User: The target is a penicillin-binding protein activator from Gammaproteobacteria, possibly just one domain of it, and the binder is a nanobody.

Target sequence: TQDQDLNGIRFCETPWMLNPSDPTRQQVAAQWPQANGSMGRLYAMGVDAYRLAPRLRELKAVPSLQIDGLTGTLSLNPTQRIERQLQWAEFRNGQVQPLGTSSF

Starting nanobody: QVQLQESGGGLVQSGGSLRLSCAASRNILDLNSVGWYRQAPGNQRELVASIFYFGYIRYVDSVKGRFTISRDIAENTVYLQMNSLNPEDTAVYYCKGHQINGYSVNSYWGKGTQVTVSS

Here is the predicted structure of the unmutated complex.
């Protein structure tokens, strides 16, 4: 029987944390095992920063452009800050149920 | 894997206080929630209080105002301060953690610590 203790609670989380089988995550954790723990979000931010750097001009030129990153769906807002849309989820029937994305 | 170890139980007179500790073997932020559960003789194990990694706290109605859950992230420890204890609070108190793994949820139990409240 699935653990029902958290049912109904809603939360936001990164694609990194919700997809432990992601190939990039597996490659990072193979090199730096501490990325499998609470520090994993910092490694995901580093990967996203590395991937975003060559695309910053494109992001500035196309305001609607979104890039699927390990820390969320990434875009550049009008004040030239990176926005991350996290994944909403809910505990349901002892499992995590995706609910969609949100902006912060 | 995360191991949880409770301490702080004991015998106390009605109206007294105890503080339970739940020490985690790894960073407690590796857990999405940590909570206290209790089981009195002849009863099912029930939630007492829980704290989520983003700071949300829940209490069961019977302990609101008397019990306080808190954490010390630097010490990897979750506490339960129990005030105004009465004999009905007598139980084995368990620490339980939850960890998200994709769409599934792993859980980890401590071994429990006895709290006995005499009249």
């Amino acid at each position: 029987t699935q653990d029902q203790d958290l049912n109904g609670i809603r939360f936001c989380e990164t694609p990194w944390m919700l997809n432990p089988s992601d190939p990039t995550r597996q490659q990072v954790a193979a090199q730096w095992p501490q990325a499998n723990g609470s520090m994993g979000r910092l490694y995901a931010m580093g990967v996203d920063a590395y991937r975003l750097a060559p695309r910053l001009r494109e992001l500035k030129a196309v305001p609607s452009l979104q890039i699927d990153g390990l820390t969320g769906t990434l875009s550049l807002n009008p004040t030239q800050r990176i926005e991350r849309q996290l994944q909403w989820a809910e505990f349901r029937n002892g499992q995590v149920q995706p609910l969609g994305t949100s902006s912060f | 894997q995360v191991q949880l170890q409770e301490s702080g139980g004991g015998l106390v007179q009605s109206g007294g206080s105890l503080r339970l500790s739940c020490a985690a073997s790894r960073n407690i932020l590796d857990l999405n929630s940590v909570g206290w559960y209790r089981q009195a003789p002849g009863n099912q194990r029930e939630l007492v209080a829980s704290i989520f990694y983003f700071g949300y706290i829940r209490y069961v109605d019977s302990v609101k105002g008397r019990f306080t859950i808190s954490r010390d992230i630097a010490e990897n420890t979750v506490y339960l301060q129990m005030n105004s204890l009465n004999p009905e609070d007598t139980a084995v108190y368990y620490c339980k953690g939850h960890q998200i793994n994709g769409y599934s949820v792993n859980s980890y139990w401590g071994k429990g610590t006895q709290v006995t409240v005499s009249s």

What does the site look like?

Reply: Target strands supply hydrophobic I9, F11, F91 and V96, along with acidic E13. Helices add M17, R41 and L42, and a loop carries D3, D5 and L6. All structures and outcomes here are computed predictions, untested by experiment.

Numbering is sequential along each chain, with no antibody scheme. Each design is built on and compared with the best so far, called the reference.

User: What does F52->Y + N101->V + S104->V do to the starting nanobody?

Reply: Binder F52, in CDR2, rests against target I9, while N101 and S104 in CDR3 have no consistent partner. Predicted binding is much weaker. No reliable pose emerges, so contacts cannot say which mutation is responsible.

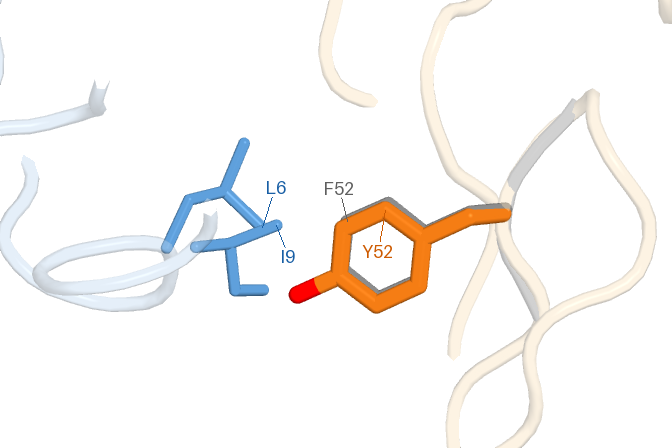
F52->Y overlaid on the reference pose near target L6 and I9, with the old side chain gray, the new one orange and target residues blue. These views use one predicted model apiece and draw its polar contacts as dashes; only those that persist from model to model count as bonds in the text.

User: And F52->N + F54->M?

Reply: This again replaces the ring on target I9, plus binder F54, which has no lasting contact. The pair is computed to be strongly unfavorable, and the pose is again uncertain. Both designs alter F52, hinting that its nonpolar ring matters.

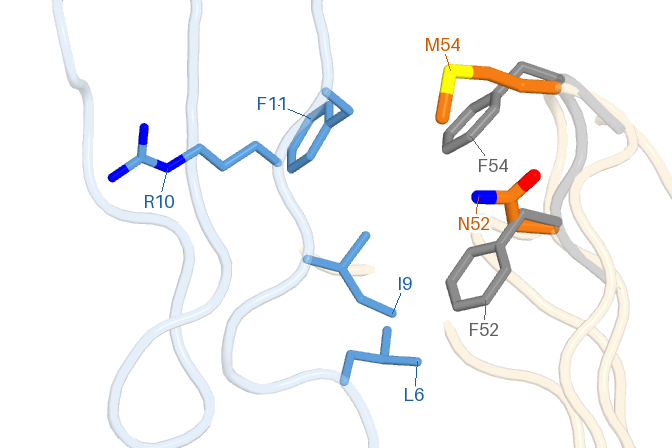
F52->N and F54->M overlaid on the reference pose, with target L6, I9, R10 and F11.

User: What about Y103->R alone?

Reply: In CDR3, Y103 lies against target P98 and forms a backbone-to-backbone hydrogen bond with target V96. Predicted affinity is about the same, so the reference stays. Arginine keeps both contacts and adds a hydrogen bond to the target L18 backbone. The position probably tolerates the swap because the V96 bond needs no particular side chain.

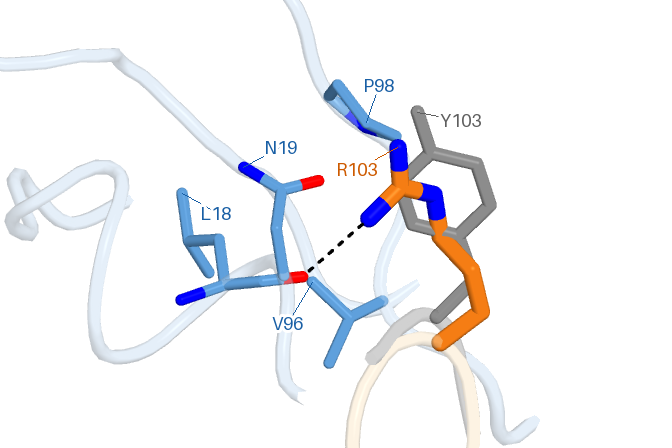
Y103->R with target L18, N19, V96 and P98.

User: Suppose it comes as N32->V + S33->A + Y103->R?

Reply: In CDR1, N32 grazes target E13 and S33 grazes target L6, while Y103 meets target V96 and P98. Predicted binding is stronger, and this becomes the reference. V32 now sits against target F91, A33 meets target L6, and R103 retains the tyrosine's contacts. Since Y103->R alone is neutral, the gain likely comes from matching nonpolar CDR1 side chains to nonpolar surface, though neither is isolated.

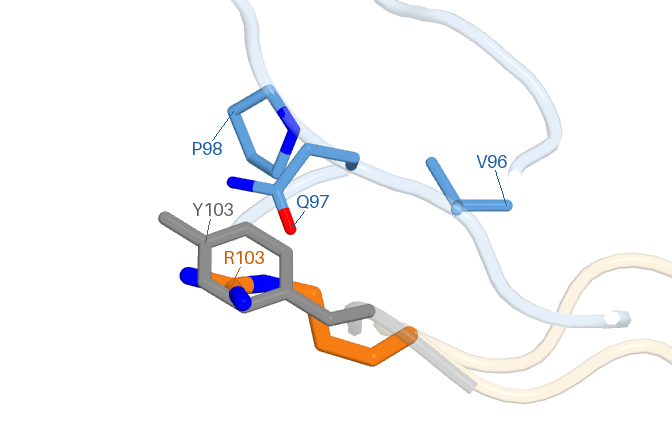
Y103->R with target V96, Q97 and P98.

User: How does Y53->V + S107->G fare?

Reply: Y53 in CDR2 hydrogen-bonds to target E13 and R41 and leans on the latter, while S107 in CDR3 contacts target D3. The pair is computed to be favorable and is carried forward. V53 still meets R41, and G107 only brushes D3.

The pose shifts: binder R26 hydrogen-bonds to target S38, binder N27 reaches target L42, and the binder L29 backbone bonds to target R41. Binder D30 loses its bond to the target S38 backbone, A33 leaves target L6, and framework Y37 releases target D5. Smaller side chains may allow a better overall fit.

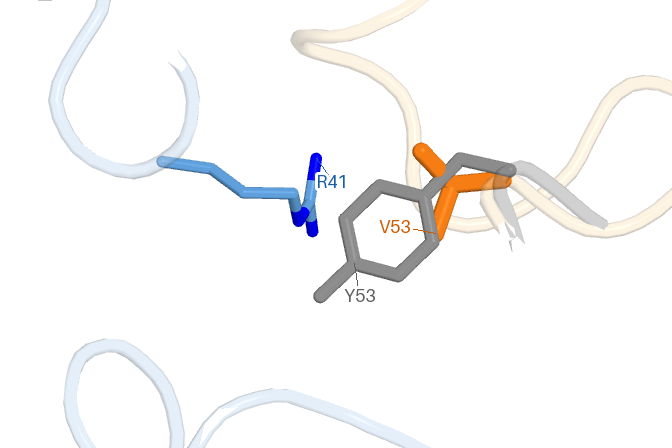
Y53->V beside target R41, with the earlier binder overlaid on the new pose.

User: What happens with V32->A + F54->I + S104->D?

Reply: In the reference, binder V32 contacts target F11 and F91, F54 lies against target E13, T14, R41 and L86, and S104 skims target Q2, G94 and Q95. Predicted affinity is far lower. The nanobody sits differently, with A32 on target T24, I54 on target W32, V47 and Y50, and D104 unpartnered. Trimming the hydrophobic side chains may undermine the original pose, though the added charge could contribute.

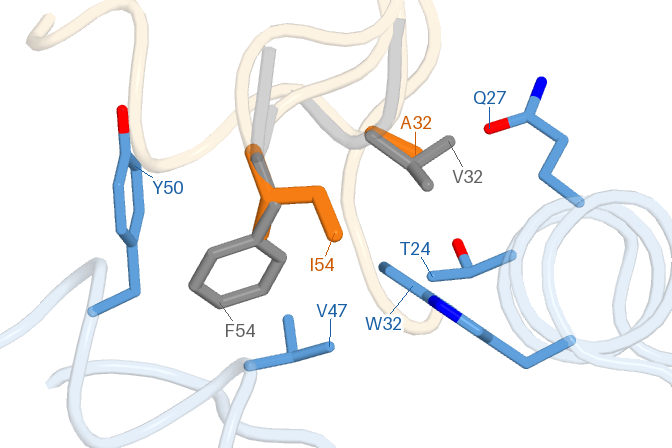
V32->A and F54->I with target T24, Q27, W32, V47 and Y50, the earlier binder overlaid on the new pose.

User: And L31->E + H98->Y + S104->Q?

Reply: L31 in CDR1 grazes target R41, H98 in CDR3 hydrogen-bonds to target D3 and contacts target L6, and S104 makes only glancing contacts. Predicted binding is much weaker. Y98 keeps L6 but loses the D3 bond, E31 bonds to target S38 and through its backbone to R41, and Q104 brushes target V96. The pose shifts, and CDR1 loses the R26, N27 and L29 contacts gained earlier. Either that or tyrosine's extra bulk could be the cause.

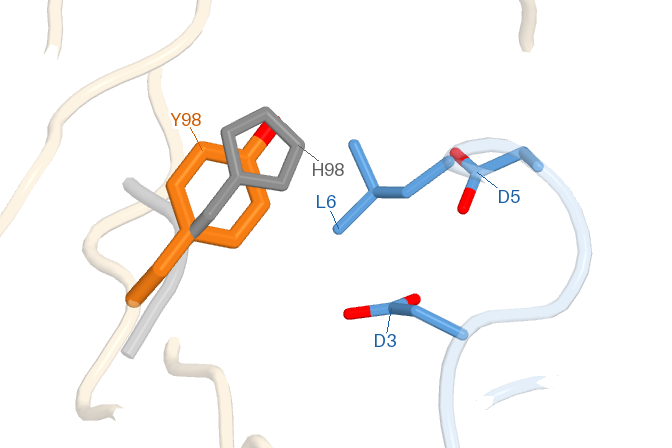
H98->Y with target D3, D5 and L6.

User: What does L31->D do by itself?

Reply: The binder's leucine has only a light contact with target R41. The mutation is computed to be unfavorable. Aspartate forms no salt bridge with R41, binder N27 and L29 leave target L42, and binder R26 releases target S38. Both acidic replacements may unsettle CDR1, despite the positive charge nearby.

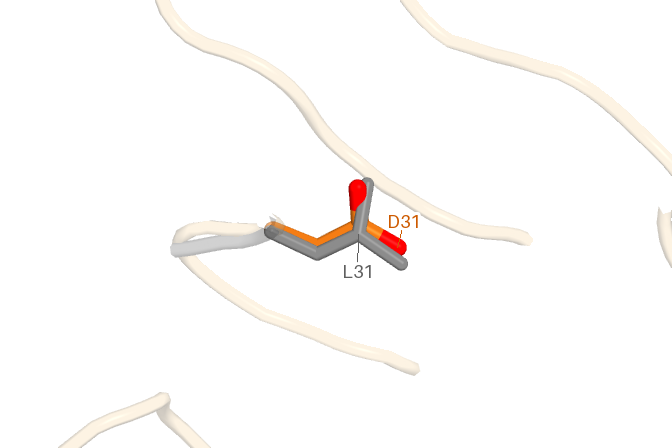
L31->D, with no target residue near enough to be drawn.

User: How about F52->T + G107->H?

Reply: Binder F52 now spans target I9, F11 and F91, while G107 brushes target D3. Predicted affinity is lower. In a shifted pose, T52 keeps only F11, H107 grazes target L6, and CDR1 slips off target L42. Threonine is probably too small to cover the patch, although H107 may share the blame.

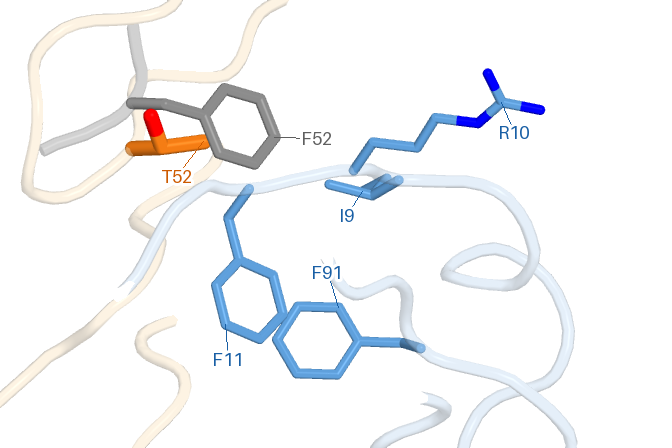
F52->T with target I9, R10, F11 and F91.

User: And F52->I + R58->A?

Reply: Binder F52 covers that same patch, and R58 in CDR2 also rests on target I9. This combination is computed to be highly unfavorable. I52 reaches only I9, A58 has no stable contact, and CDR1 again leaves target L42. Hydrophobicity alone may not replace a ring among the target's phenylalanines, but the loss of R58 confounds the comparison.

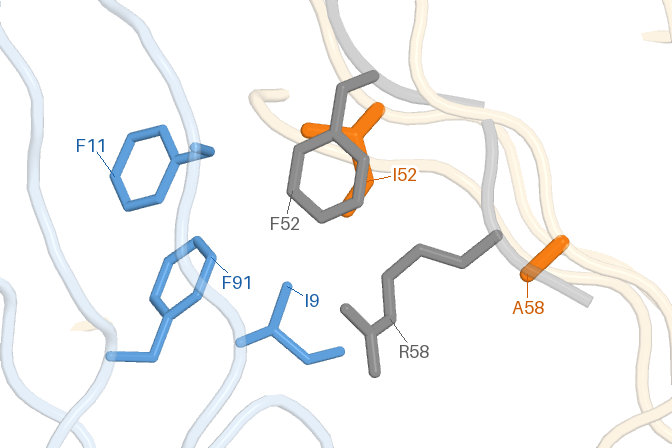
F52->I and R58->A with target I9, F11 and F91.

User: What comes of S104->N?

Reply: Binder S104 skims target Q2, G94 and Q95. Predicted binding is essentially unchanged, and the mutation is not kept. Asparagine hydrogen-bonds to Q2 and Q95, but such bonds may only repay the cost of taking polar groups out of water.

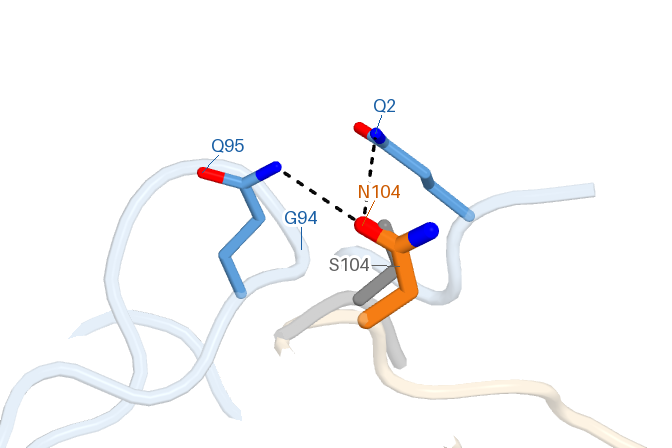
S104->N with target Q2, G94 and Q95.

User: What about Y56->R?

Reply: Y56 in CDR2 lightly touches target R10. Predicted affinity is higher, making this the new reference. Arginine merely grazes target W88, while binder R26 loses its bond to target S38 and binder D30 leaves target M39. The gain belongs to this mutation, but the contacts do not explain it.

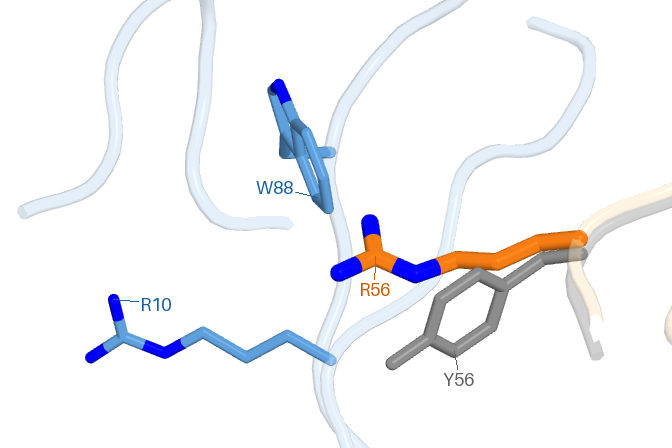
Y56->R with target R10 and W88.

User: How does V32->R + R103->S compare?

Reply: Binder V32 sits on target F11 and F91, and R103 pairs its backbone with target V96. Predicted binding is far weaker. S103 preserves that pairing. R32 still contacts both rings and forms a salt bridge with target E13, but it lies close to target R41, and CDR1 loses target L42. Charge repulsion and bulk at position 32 plausibly outweigh the salt bridge.

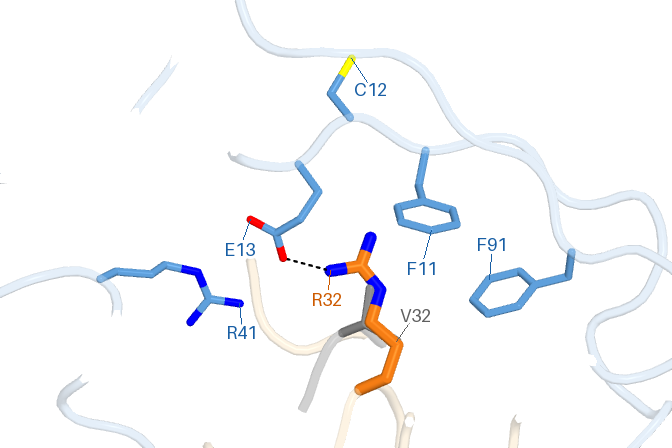
V32->R with target F11, C12, E13, R41 and F91.

User: And V32->N + V53->Y + G107->S?

Reply: These restore starting residues where V32 meets target F11 and F91, V53 meets target R41, and G107 brushes target D3. The reversal is computed to be very unfavorable. N32 makes only faint contacts, Y53 stays on R41, and S107 bonds to D3. Binder H98 loses its own D3 bond, and CDR1 leaves target L42. This supports the earlier gains from small or nonpolar residues without separating their contributions.

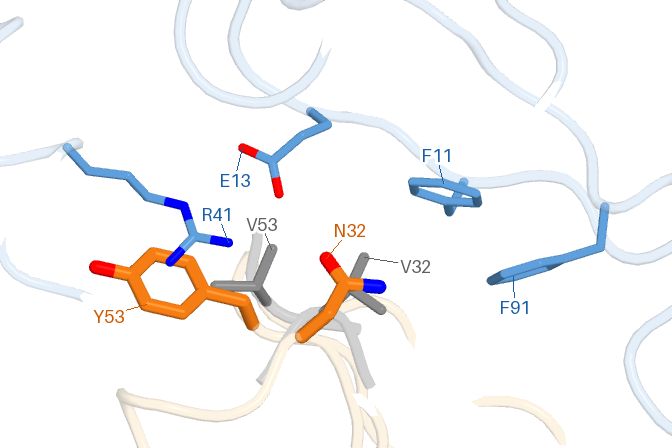
V32->N and V53->Y with target F11, E13, R41 and F91.

User: What does V53->S + I100->L do?

Reply: Binder V53 leans on target R41, and I100 in CDR3 nestles among target F11, E13, M17 and V96. Predicted affinity is lower. S53 trades its R41 contact for a hydrogen bond to E13, L100 retains only M17 and V96, and CDR1 comes off target L42. The beta-branched shapes of valine and isoleucine may fit better, though either mutation could dominate.

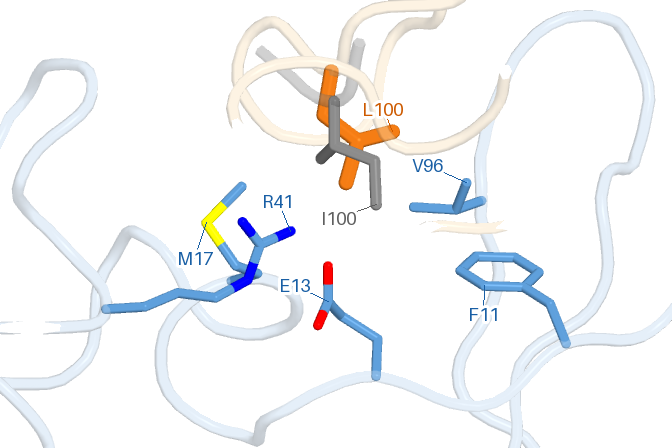
I100->L with target F11, E13, M17, R41 and V96.

User: What about G102->R?

Reply: G102 in CDR3 scarcely reaches target M17 and P20. Predicted binding holds about level, so the reference stands. Arginine lies against P20 and hydrogen-bonds to target S21, a benefit perhaps offset by restraining a long, flexible side chain.

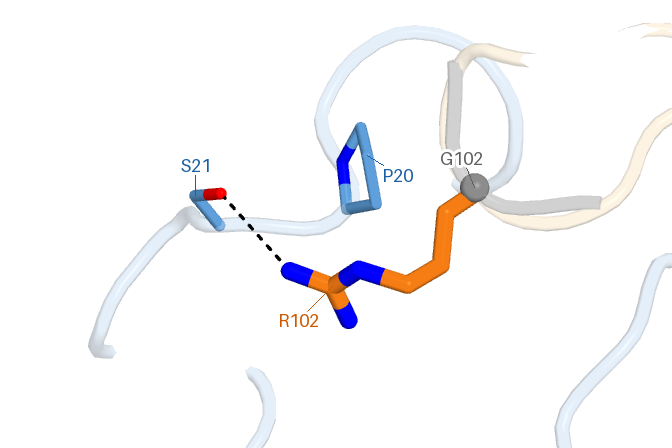
G102->R with target P20 and S21.

User: And R56->K + R103->K?

Reply: Binder R56 grazes target W88, and R103 has its backbone bond to target V96. There is no appreciable change in predicted affinity, and the arginines stay. K56 brushes target R10, and K103 keeps the backbone bond. Neither position seems to need arginine specifically.

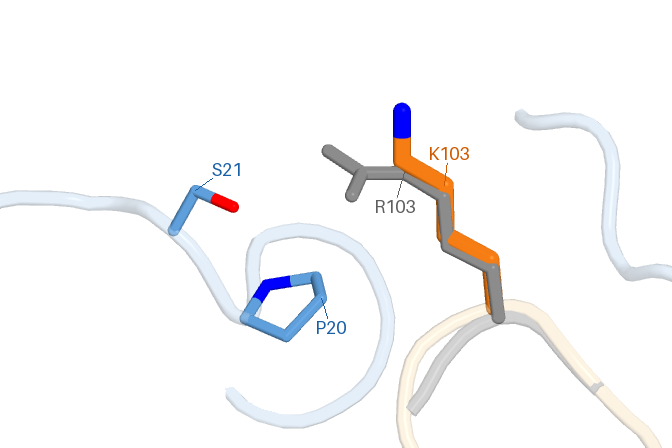
R103->K with target P20 and S21.

User: How does R58->I + H98->R fare?

Reply: Binder R58 rests on target I9, while H98 bonds to target D3 and contacts target L6. The pair is computed to be strongly unfavorable. R98 keeps L6 and forms salt bridges with target D3 and D5, whereas I58 only grazes L6 and binder V105 stops packing against D3. Binder K96 already pairs with those aspartates, so another positive charge may add little while crowding the loop. Losing the I9 contact could also matter.

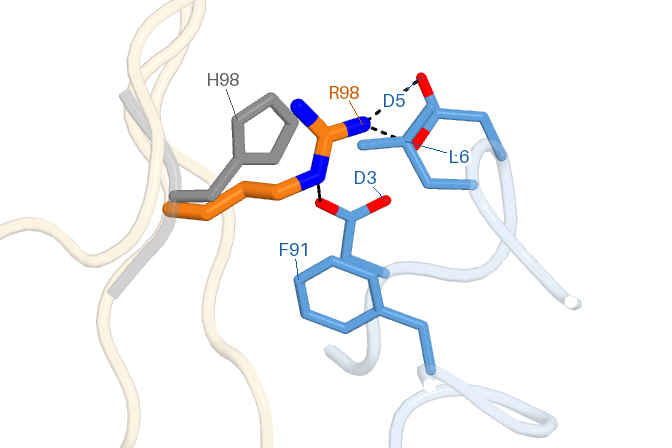
H98->R with target D3, D5, L6 and F91.

User: Which design is best overall?

Reply: It is the reference established by Y56->R, which carries N32->V + S33->A + Y53->V + Y56->R + Y103->R + S107->G. Its predicted binding is much stronger than the starting nanobody's, and its interface is modelled with confidence.

Final sequence: QVQLQESGGGLVQSGGSLRLSCAASRNILDLVAVGWYRQAPGNQRELVASIFVFGRIRYVDSVKGRFTISRDIAENTVYLQMNSLNPEDTAVYYCKGHQINGRSVNGYWGKGTQVTVSS

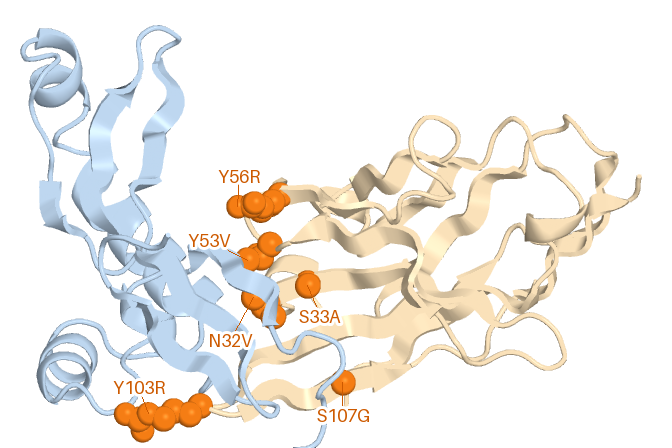
The whole final complex, with the target pale blue, the binder pale orange and side chains that differ from the start as orange spheres.

User: What does this target want from a binder?

Reply: The predictions favor hydrophobic cover over target I9, F11 and F91, shared among binder valine 32, phenylalanine 52 and isoleucine 100, with R58 also resting on I9. Beside target R41, they favor compact V53 and aromatic F54, with binder N27 and L29 reaching target L42. Most of these preferences are inferred from combined mutations.

At the target's acidic loop, the best model has binder K96 pairing with D3 and D5, and H98 bonding to D3. Binder positions 103 and 105 add backbone bonds, the former to target V96 and the latter to target D3 and G94. Position 103 accepts tyrosine, arginine or lysine, and position 56 favors a positive side chain for reasons the contacts leave open.

The predictions argue against replacing binder F52, placing an acid at 31, making 32 polar or charged, or enlarging H98. They also give little reason to chase extra hydrogen bonds at 102 or 104, or new salt bridges that come at the expense of existing packing.